Designing a minibinder against a VRR-NUC domain-containing protein

The target is a VRR-NUC domain-containing protein from a Spirochaetales bacterium.

Target sequence: MEQKQRNLFQSSSNSASSDNPSGFNPMRWDCEKRGCFNIKRRPKIEEFAGCFPGQISFGDVDGIVEINGKGLMLEWKTSNGKLPMGQRIMYERLSKSGLMTIIVIVGNAETMECSEFAFFHLGRFHGFKKGDLSKIKEVIKAWVKKTKPG

Starting binder sequence: MREFTKEQIDDARFIYQVYRIRNPDFDLDDEEALAKFYRVLHDHLFGDEPYDDENEGEYTREFSKLLERIKN

Predicted complex (target, then binder):
Amino acid sequence: MEQKQRNLFQSSSNSASSDNPSGFNPMRWDCEKRGCFNIKRRPKIEEFAGCFPGQISFGDVDGIVEINGKGLMLEWKTSNGKLPMGQRIMYERLSKSGLMTIIVIVGNAETMECSEFAFFHLGRFHGFKKGDLSKIKEVIKAWVKKTKPG
Amino acid sequence: MREFTKEQIDDARFIYQVYRIRNPDFDLDDEEALAKFYRVLHDHLFGDEPYDDENEGEYTREFSKLLERIKN
Repeated sequence: MEQKQRNLFQSSSNSASSDNPSGFNPMRWDCEKRGCFNIKRRPKIEEFAGCFPGQISFGDVDGIVEINGKGLMLEWKTSNGKLPMGQRIMYERLSKSGLMTIIVIVGNAETMECSEFAFFHLGRFHGFKKGDLSKIKEVIKAWVKKTKPG
Repeated sequence: MREFTKEQIDDARFIYQVYRIRNPDFDLDDEEALAKFYRVLHDHLFGDEPYDDENEGEYTREFSKLLERIKN
């Protein structure tokens, strides 16, 4: 039986249109590149920058779901390397209570080829390990099992 | 010896499952590999307490019992 996922943001994609081998179609409803028809309807979150102290501002969330009060947040990165210290600290703090788990994936978002992943749970991070999309899906399924009543 | 809450057991099972995925060569019969896993488990479950090498025997006893409950 397929597992139901919750998707908390609109079904926008950074992927190129499958109808256009060169990759860019500004008229697709899921186009997110500059010049897309949809970009004019996205909120300008920079309008809220003055509400926060210092240089704090809203960041983007690549994915988030909730099951039984537990959250799983996805952060997609295109380069191998360590997380900026600020991001690492943020994910450690967000995951500290166990209500949020963060998975960080290194891969190509257009092809969905993945090379590494890491996760934050209970405030801890143990680095990146090699793993493809299939292994990442196994981790997500393991997280879902943790969220269900015993 | 510590008692684990239902939430801690569920978290430990998740941590174990992810550890197996991340470390496909993890051998449950390898004492050194188990010790490394138990350090990871302690770090997640009791991260506010520094790992005390003098308590390693007690941690091993506690986590070996927990592992028997979660390894399925």

All structures and binding effects described here are computed predictions, and none has been measured in an experiment.

1. Q: What does R22→M/D43→S/H44→F, spanning the binder's first two helices, do to the starting design?

A: The modelled interface deteriorates, so the start remains the parent sequence. Binder R22 originally hydrogen-bonds to the backbone of target F117, H126 and G127, binder D43 forms a salt bridge with target R124, and binder H44 bonds to the backbone of target H121. The replacements lack the charges or donors for these links, but the variant has no reliable pose to show which loss matters.

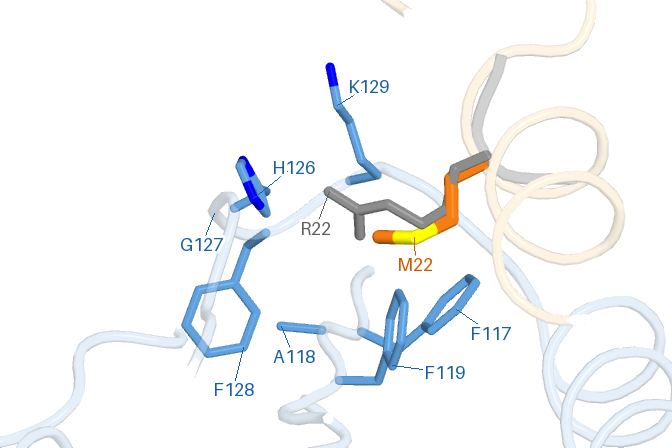
R22→M near target F117, H126, G127 and K129, with the old side chain gray, the new one orange and target residues blue. Dashes in these pictures mark polar contacts in a single prediction; a bond that most other predictions lack is treated as absent in the text.

2. Q: How does the binder fare with E7→L/D11→A/V40→S, in helices 1 and 2?

A: It is expected to be a much weaker binder and cannot be placed confidently. In the parent sequence, E7 only grazes target K70, D11 hydrogen-bonds to target H121, and V40 rests on target H126. Alanine cannot make that bond and serine offers less nonpolar surface, so either may contribute.

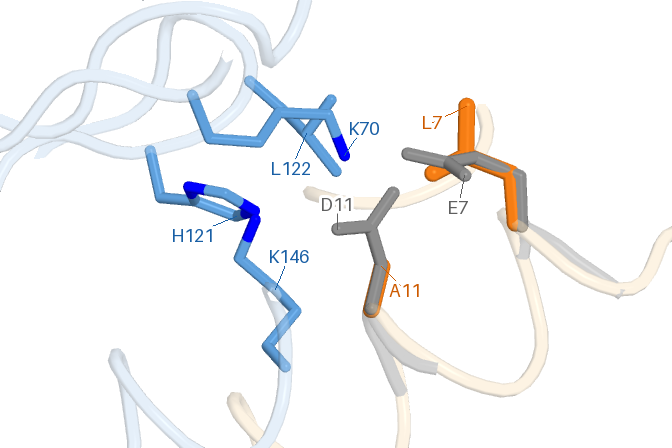
D11→A and E7→L, overlaid on the parent pose, with target K70, H121, L122 and K146.

3. Q: What follows from F14→M/I21→M/H44→F, in the same two binder helices?

A: The modelled interface deteriorates sharply, leaving no dependable pose. Binder F14 normally sits among target T101, F119, H121, A142, W143 and K146, while binder I21 lies against target K135, E138 and V139. All three replacements are hydrophobic, which suggests that nonpolar character alone is insufficient, although their effects cannot be separated.

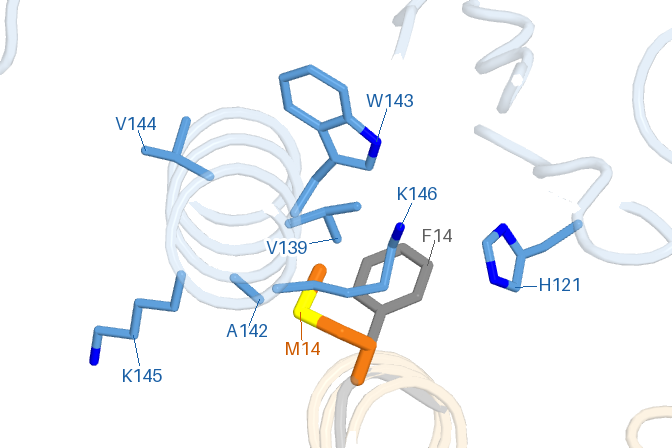
F14→M, overlaid on the parent pose, with target H121, A142, W143 and K146.

4. Q: What is the effect of D11→K/R22→Y, both on binder helix 1?

A: Much weaker binding is predicted, with no trustworthy bound arrangement. Lysine reverses the charge of the binder residue that bonds to target H121, on a surface rich in lysines. Tyrosine is unlikely to reproduce arginine's several bonds to the target backbone. Either could be responsible.

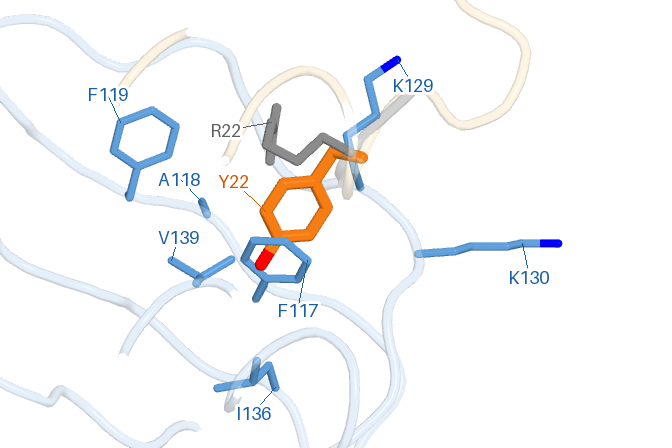
R22→Y, overlaid on the parent pose, with target F117, F119 and K129.

5. Q: Does V18→I, on binder helix 1, help or hurt?

A: The variant is expected to be a weaker binder. Isoleucine touches target F119 and V139 just as valine does, but neighbouring binder F14 loses contact with target F119. The extra carbon may crowd an already filled space and disturb the packing one helical turn away.

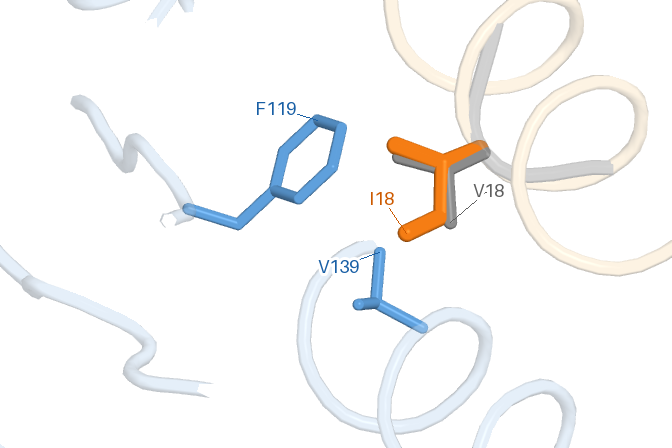
V18→I beside target F119 and V139.

6. Q: Does H44→Y, on binder helix 2, help or hurt?

A: The modelled interface improves, and this variant becomes the parent sequence. Tyrosine gives up histidine's hydrogen bond to the backbone of target H121, but keeps the packing against target F119, H121, R124 and H126 and also reaches L122. Broader coverage by the larger ring plausibly outweighs the lost bond.

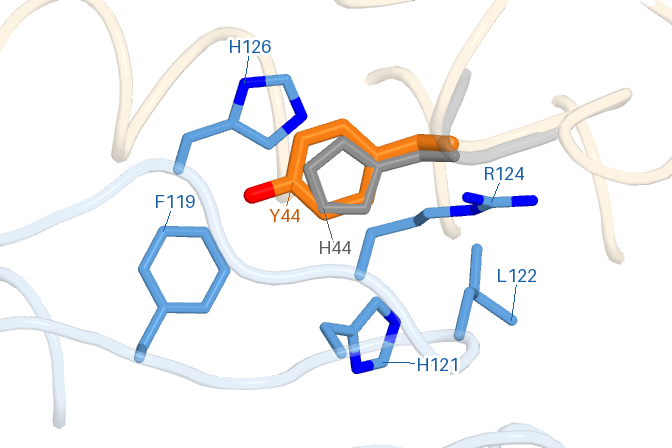
H44→Y among target F119, H121, L122, R124 and H126.

7. Q: What happens with R22→L, at the end of binder helix 1?

A: Predicted binding weakens. Leucine still touches target F117 and K129, but loses F119 and all of arginine's backbone hydrogen bonds. Binder F14, Q17 and N23 also lose their respective contacts with target T101, A142 and K129, suggesting that the helix sits differently.

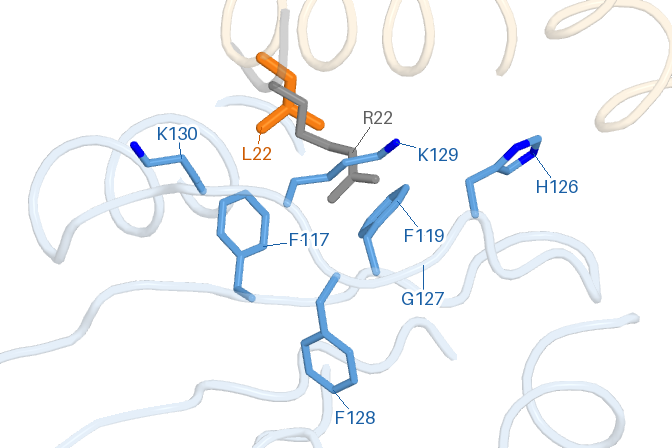
R22→L with target F117, F119, H126, G127 and K129.

8. Q: How does D11→N/R22→H/D48→S, in binder helix 1 and the loop after helix 2, compare with the parent sequence?

A: It is expected to be a far weaker binder. Binder N11 keeps the hydrogen bond to target H121 but lacks the salt bridge that D11 makes with target K146 in this parent. Binder S48 drops the bridge to target K96, H22 lacks arginine's backbone bonds, and binder N23 no longer bonds to target K129. Removing two acids from a basic interface probably contributes.

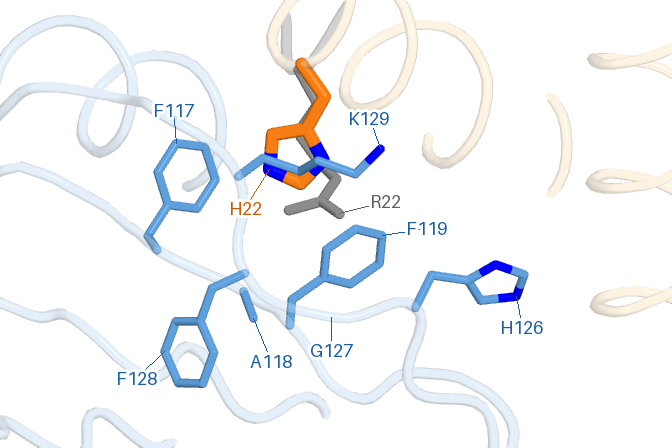
R22→H with target F117, F119, H126, G127 and K129.

9. Q: What does Q17→V do on binder helix 1?

A: The modelled interface is essentially unchanged, and the parent sequence keeps Q17. Both side chains lie against target A142, so this contact appears not to need glutamine's amide.

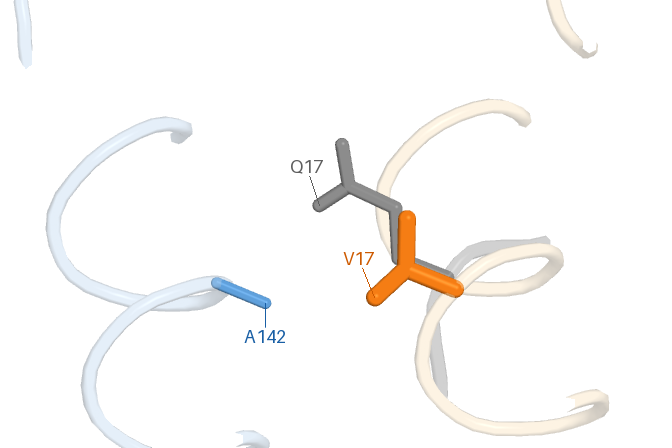
Q17→V beside target A142.

10. Q: What is the effect of F14→L/R22→A, both on binder helix 1?

A: The variant is expected to be a stronger binder, and both substitutions are carried forward. L14 retains all of phenylalanine's target partners except T101. A22 touches only target K129, and the hydrogen bonds from binder R22 and N23 disappear. Meanwhile binder D10 gains contact with target K146, and binder Y44 trades packing against target F119 for a hydrogen bond to its backbone. Smaller side chains may let the helices settle differently, but neither substitution can be credited alone.

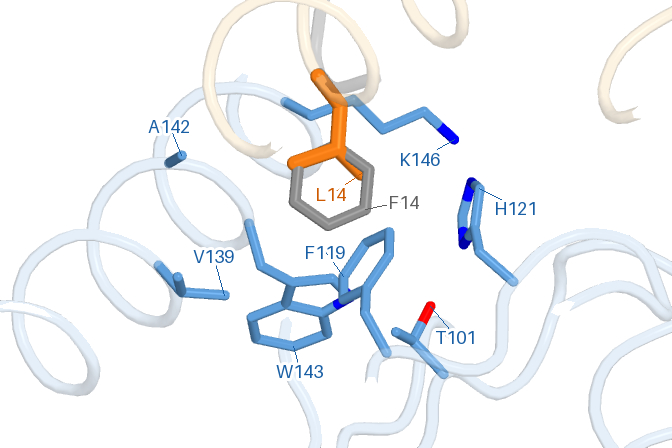
F14→L among target T101, F119, H121, A142, W143 and K146.

11. Q: What follows from D10→A/R13→K/P24→D, in binder helix 1 and the loop after it?

A: The modelled interface improves, making this the new parent sequence. Binder D24 forms a salt bridge with target K135, which proline only brushed, and binder A10 preserves the contact with target K146. Binder K13 lies near the like-charged target K145, whereas R13 had no stable partner. The new bridge is a plausible source of the gain, though it is not tested separately.

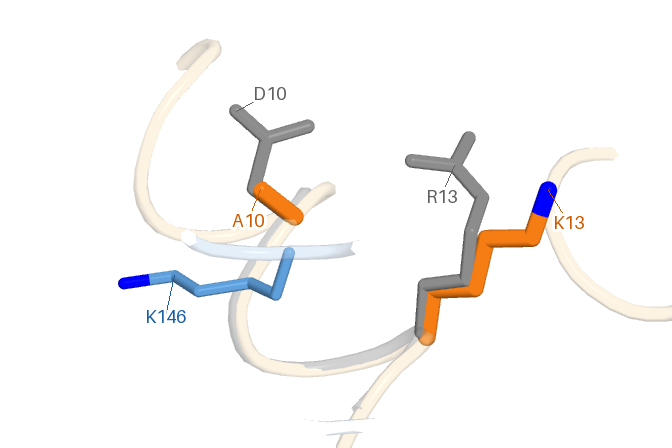
D10→A and R13→K with target K146.

12. Q: What happens with Y44→V, on binder helix 2?

A: The modelled interface deteriorates greatly. Valine touches target L122 and R124 but loses the packing against H121 and H126 and the bond to the F119 backbone. Binder D43 also stops packing against target H126, and a new contact between binder I15 and target H121 does not compensate. Valine seems too short to span this patch.

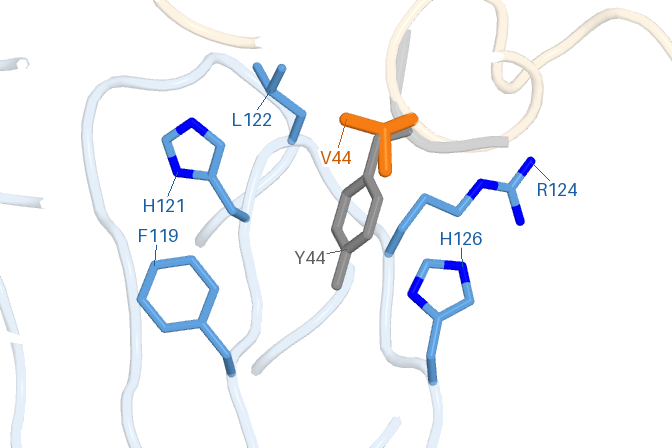
Y44→V among target F119, H121, L122, R124 and H126.

13. Q: How does the binder fare with L14→I/A22→Q/D43→E, in helices 1 and 2?

A: It is predicted to bind far more weakly. Binder I14 keeps target F119 and K146 but loses H121, A142 and W143, perhaps because isoleucine branches closer to the backbone. Binder E43 hydrogen-bonds to target R124 and H126 but lacks aspartate's salt bridge and packing. Binder Q22 adds a contact with target F117. The cost cannot be assigned to one substitution.

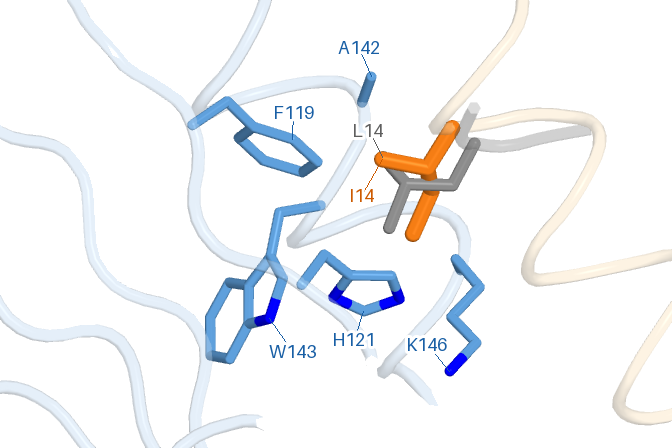
L14→I among target F119, H121, A142, W143 and K146.

14. Q: What does I21→Q do, late in binder helix 1?

A: A much weaker binder is expected, and no convincing pose emerges. Binder I21 lies against target V139, K135 and E138, the last two offering nonpolar stems beneath their charged tips. A polar amide probably covers this surface poorly.

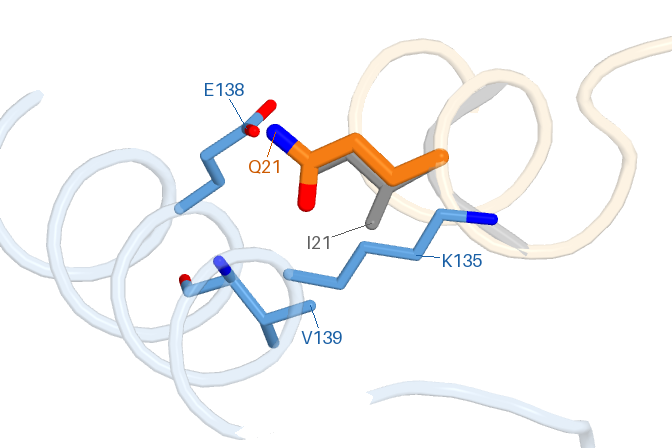
I21→Q, overlaid on the parent pose, with target K135, E138 and V139.

15. Q: Does V18→G, on binder helix 1, help or hurt?

A: The modelled interface deteriorates severely, and the binder's placement becomes uncertain. Glycine removes the side chain that meets target F119 and V139 and also tends to destabilize helices. Both effects could be involved.

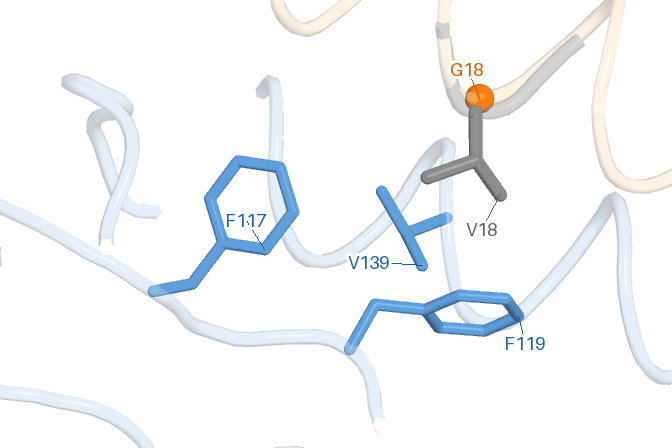
V18→G, overlaid on the parent pose, with target F117, F119 and V139.

16. Q: How does L14→W, on binder helix 1, compare with the parent sequence?

A: It is expected to be a much weaker binder. Tryptophan keeps all of leucine's partners and adds a hydrogen bond to the backbone of target V139. However, binder E7 loses a salt bridge to target K146, A10 loses contact with that lysine, and binder Y44 loses its bond to target F119. The bulky ring may push the surrounding interface apart.

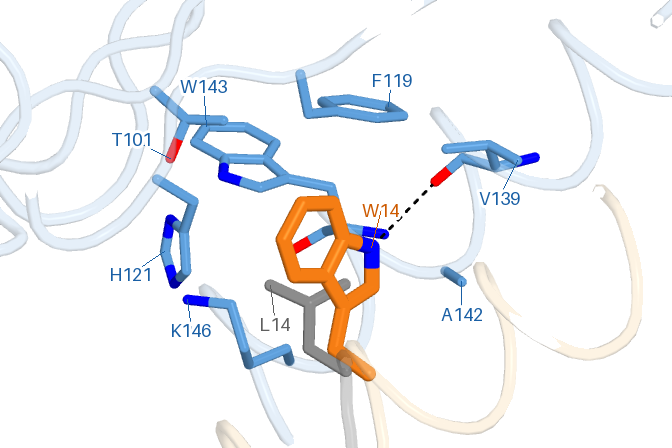
L14→W among target F119, H121, V139, A142, W143 and K146.

17. Q: What follows from V18→A/D24→E/D48→A, in binder helix 1 and two loops?

A: Predicted binding falls steeply, with no reliable pose to inspect. Binder A18 offers less surface to target F119 and V139, and binder A48 cannot form a salt bridge with target K96. Binder E24 keeps the charge that pairs with target K135, on a longer arm. The alanines are the likelier causes, but only by inference.

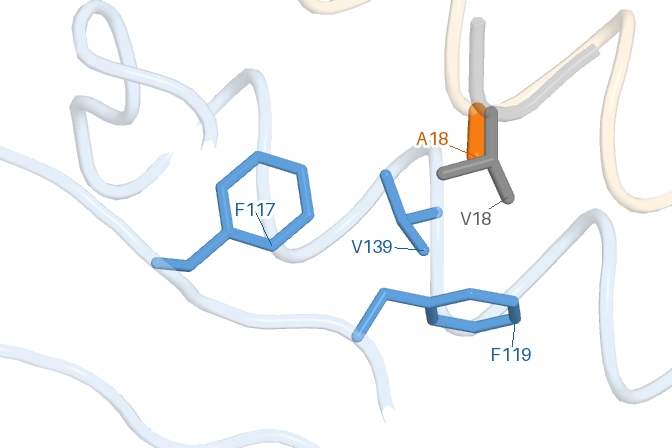
V18→A, overlaid on the parent pose, with target F117, F119 and V139.

18. Q: What is the effect of D11→G, on binder helix 1?

A: The modelled interface deteriorates markedly. Aspartate bonds to target H121, rests against L122 and pairs with K146, whereas glycine merely skims L122. Binder E7 also loses its salt bridges to target K70 and K146, and binder A10 its packing. D11 therefore appears to hold this end of the helix against the target.

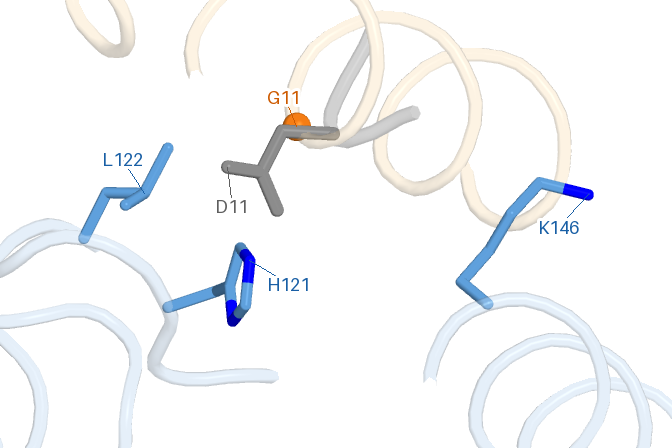
D11→G with target H121, L122 and K146.

19. Q: What happens with Q17→L/G47→L, in binder helix 1 and the loop after helix 2?

A: The variant is expected to be a weaker binder and is not kept. Binder L17 still touches target A142. Binder L47, where glycine hardly reached the target, packs against target K96, G123 and R124 and bonds to R124 through its backbone. Yet binder D48 loses its salt bridge with target K96, which may cost more than the added packing returns.

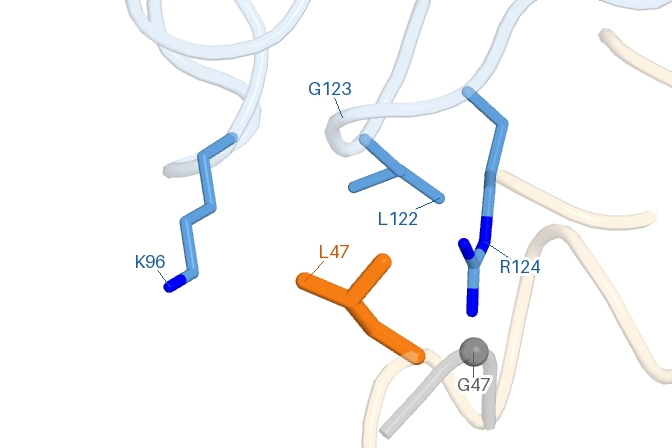
G47→L with target K96, L122, G123 and R124.

The best design overall is variant 11, which carries D10→A/R13→K/F14→L/R22→A/P24→D/H44→Y. Its interface is confidently modelled, and it is expected to be a far stronger binder than the start.

Final binder sequence: MREFTKEQIADAKLIYQVYRIANDDFDLDDEEALAKFYRVLHDYLFGDEPYDDENEGEYTREFSKLLERIKN

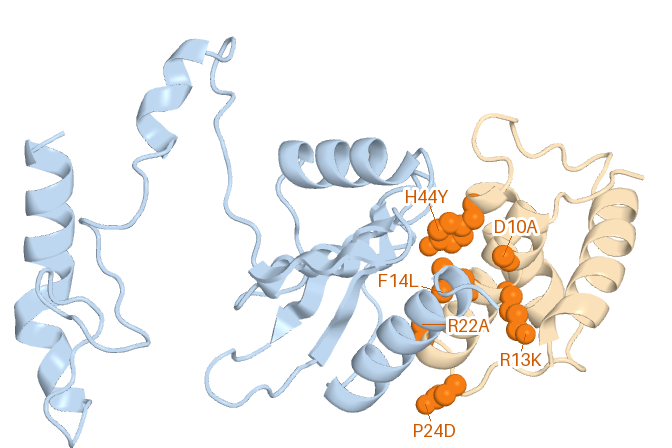
The whole final complex, with the target pale blue, the binder pale orange and side chains that differ from the start as orange spheres.

The predictions favor a closely fitted hydrophobic stripe on binder helix 1, with L14, V18 and I21 covering target F119 and the helix that runs through K135, V139 and W143. Size and shape matter here: tryptophan at 14, isoleucine or glycine at 18, and glutamine at 21 each worsen the modelled interface on their own. On binder helix 2, tyrosine at 44 is preferred to histidine or valine, lying across target H121, R124 and H126 and bonding to the F119 backbone.

Around this core, the predictions favor acidic binder residues facing the target's basic ones. Binder D11, which engages target H121 and K146, has the most direct support. Binder E7 pairs with target K70 and K146, and binder D24, D43 and D48 pair with target K135, R124 and K96 respectively, although these four positions are changed only in combination with others.

Binder position 17 tolerates valine. Position 22 seems to depend on context, since leucine alone is unfavorable while alanine is accepted alongside L14. The predictions argue against glycine at the helix contacts, against removing the surrounding acids, and against added bulk that gains local contacts at the expense of neighbouring salt bridges and hydrogen bonds.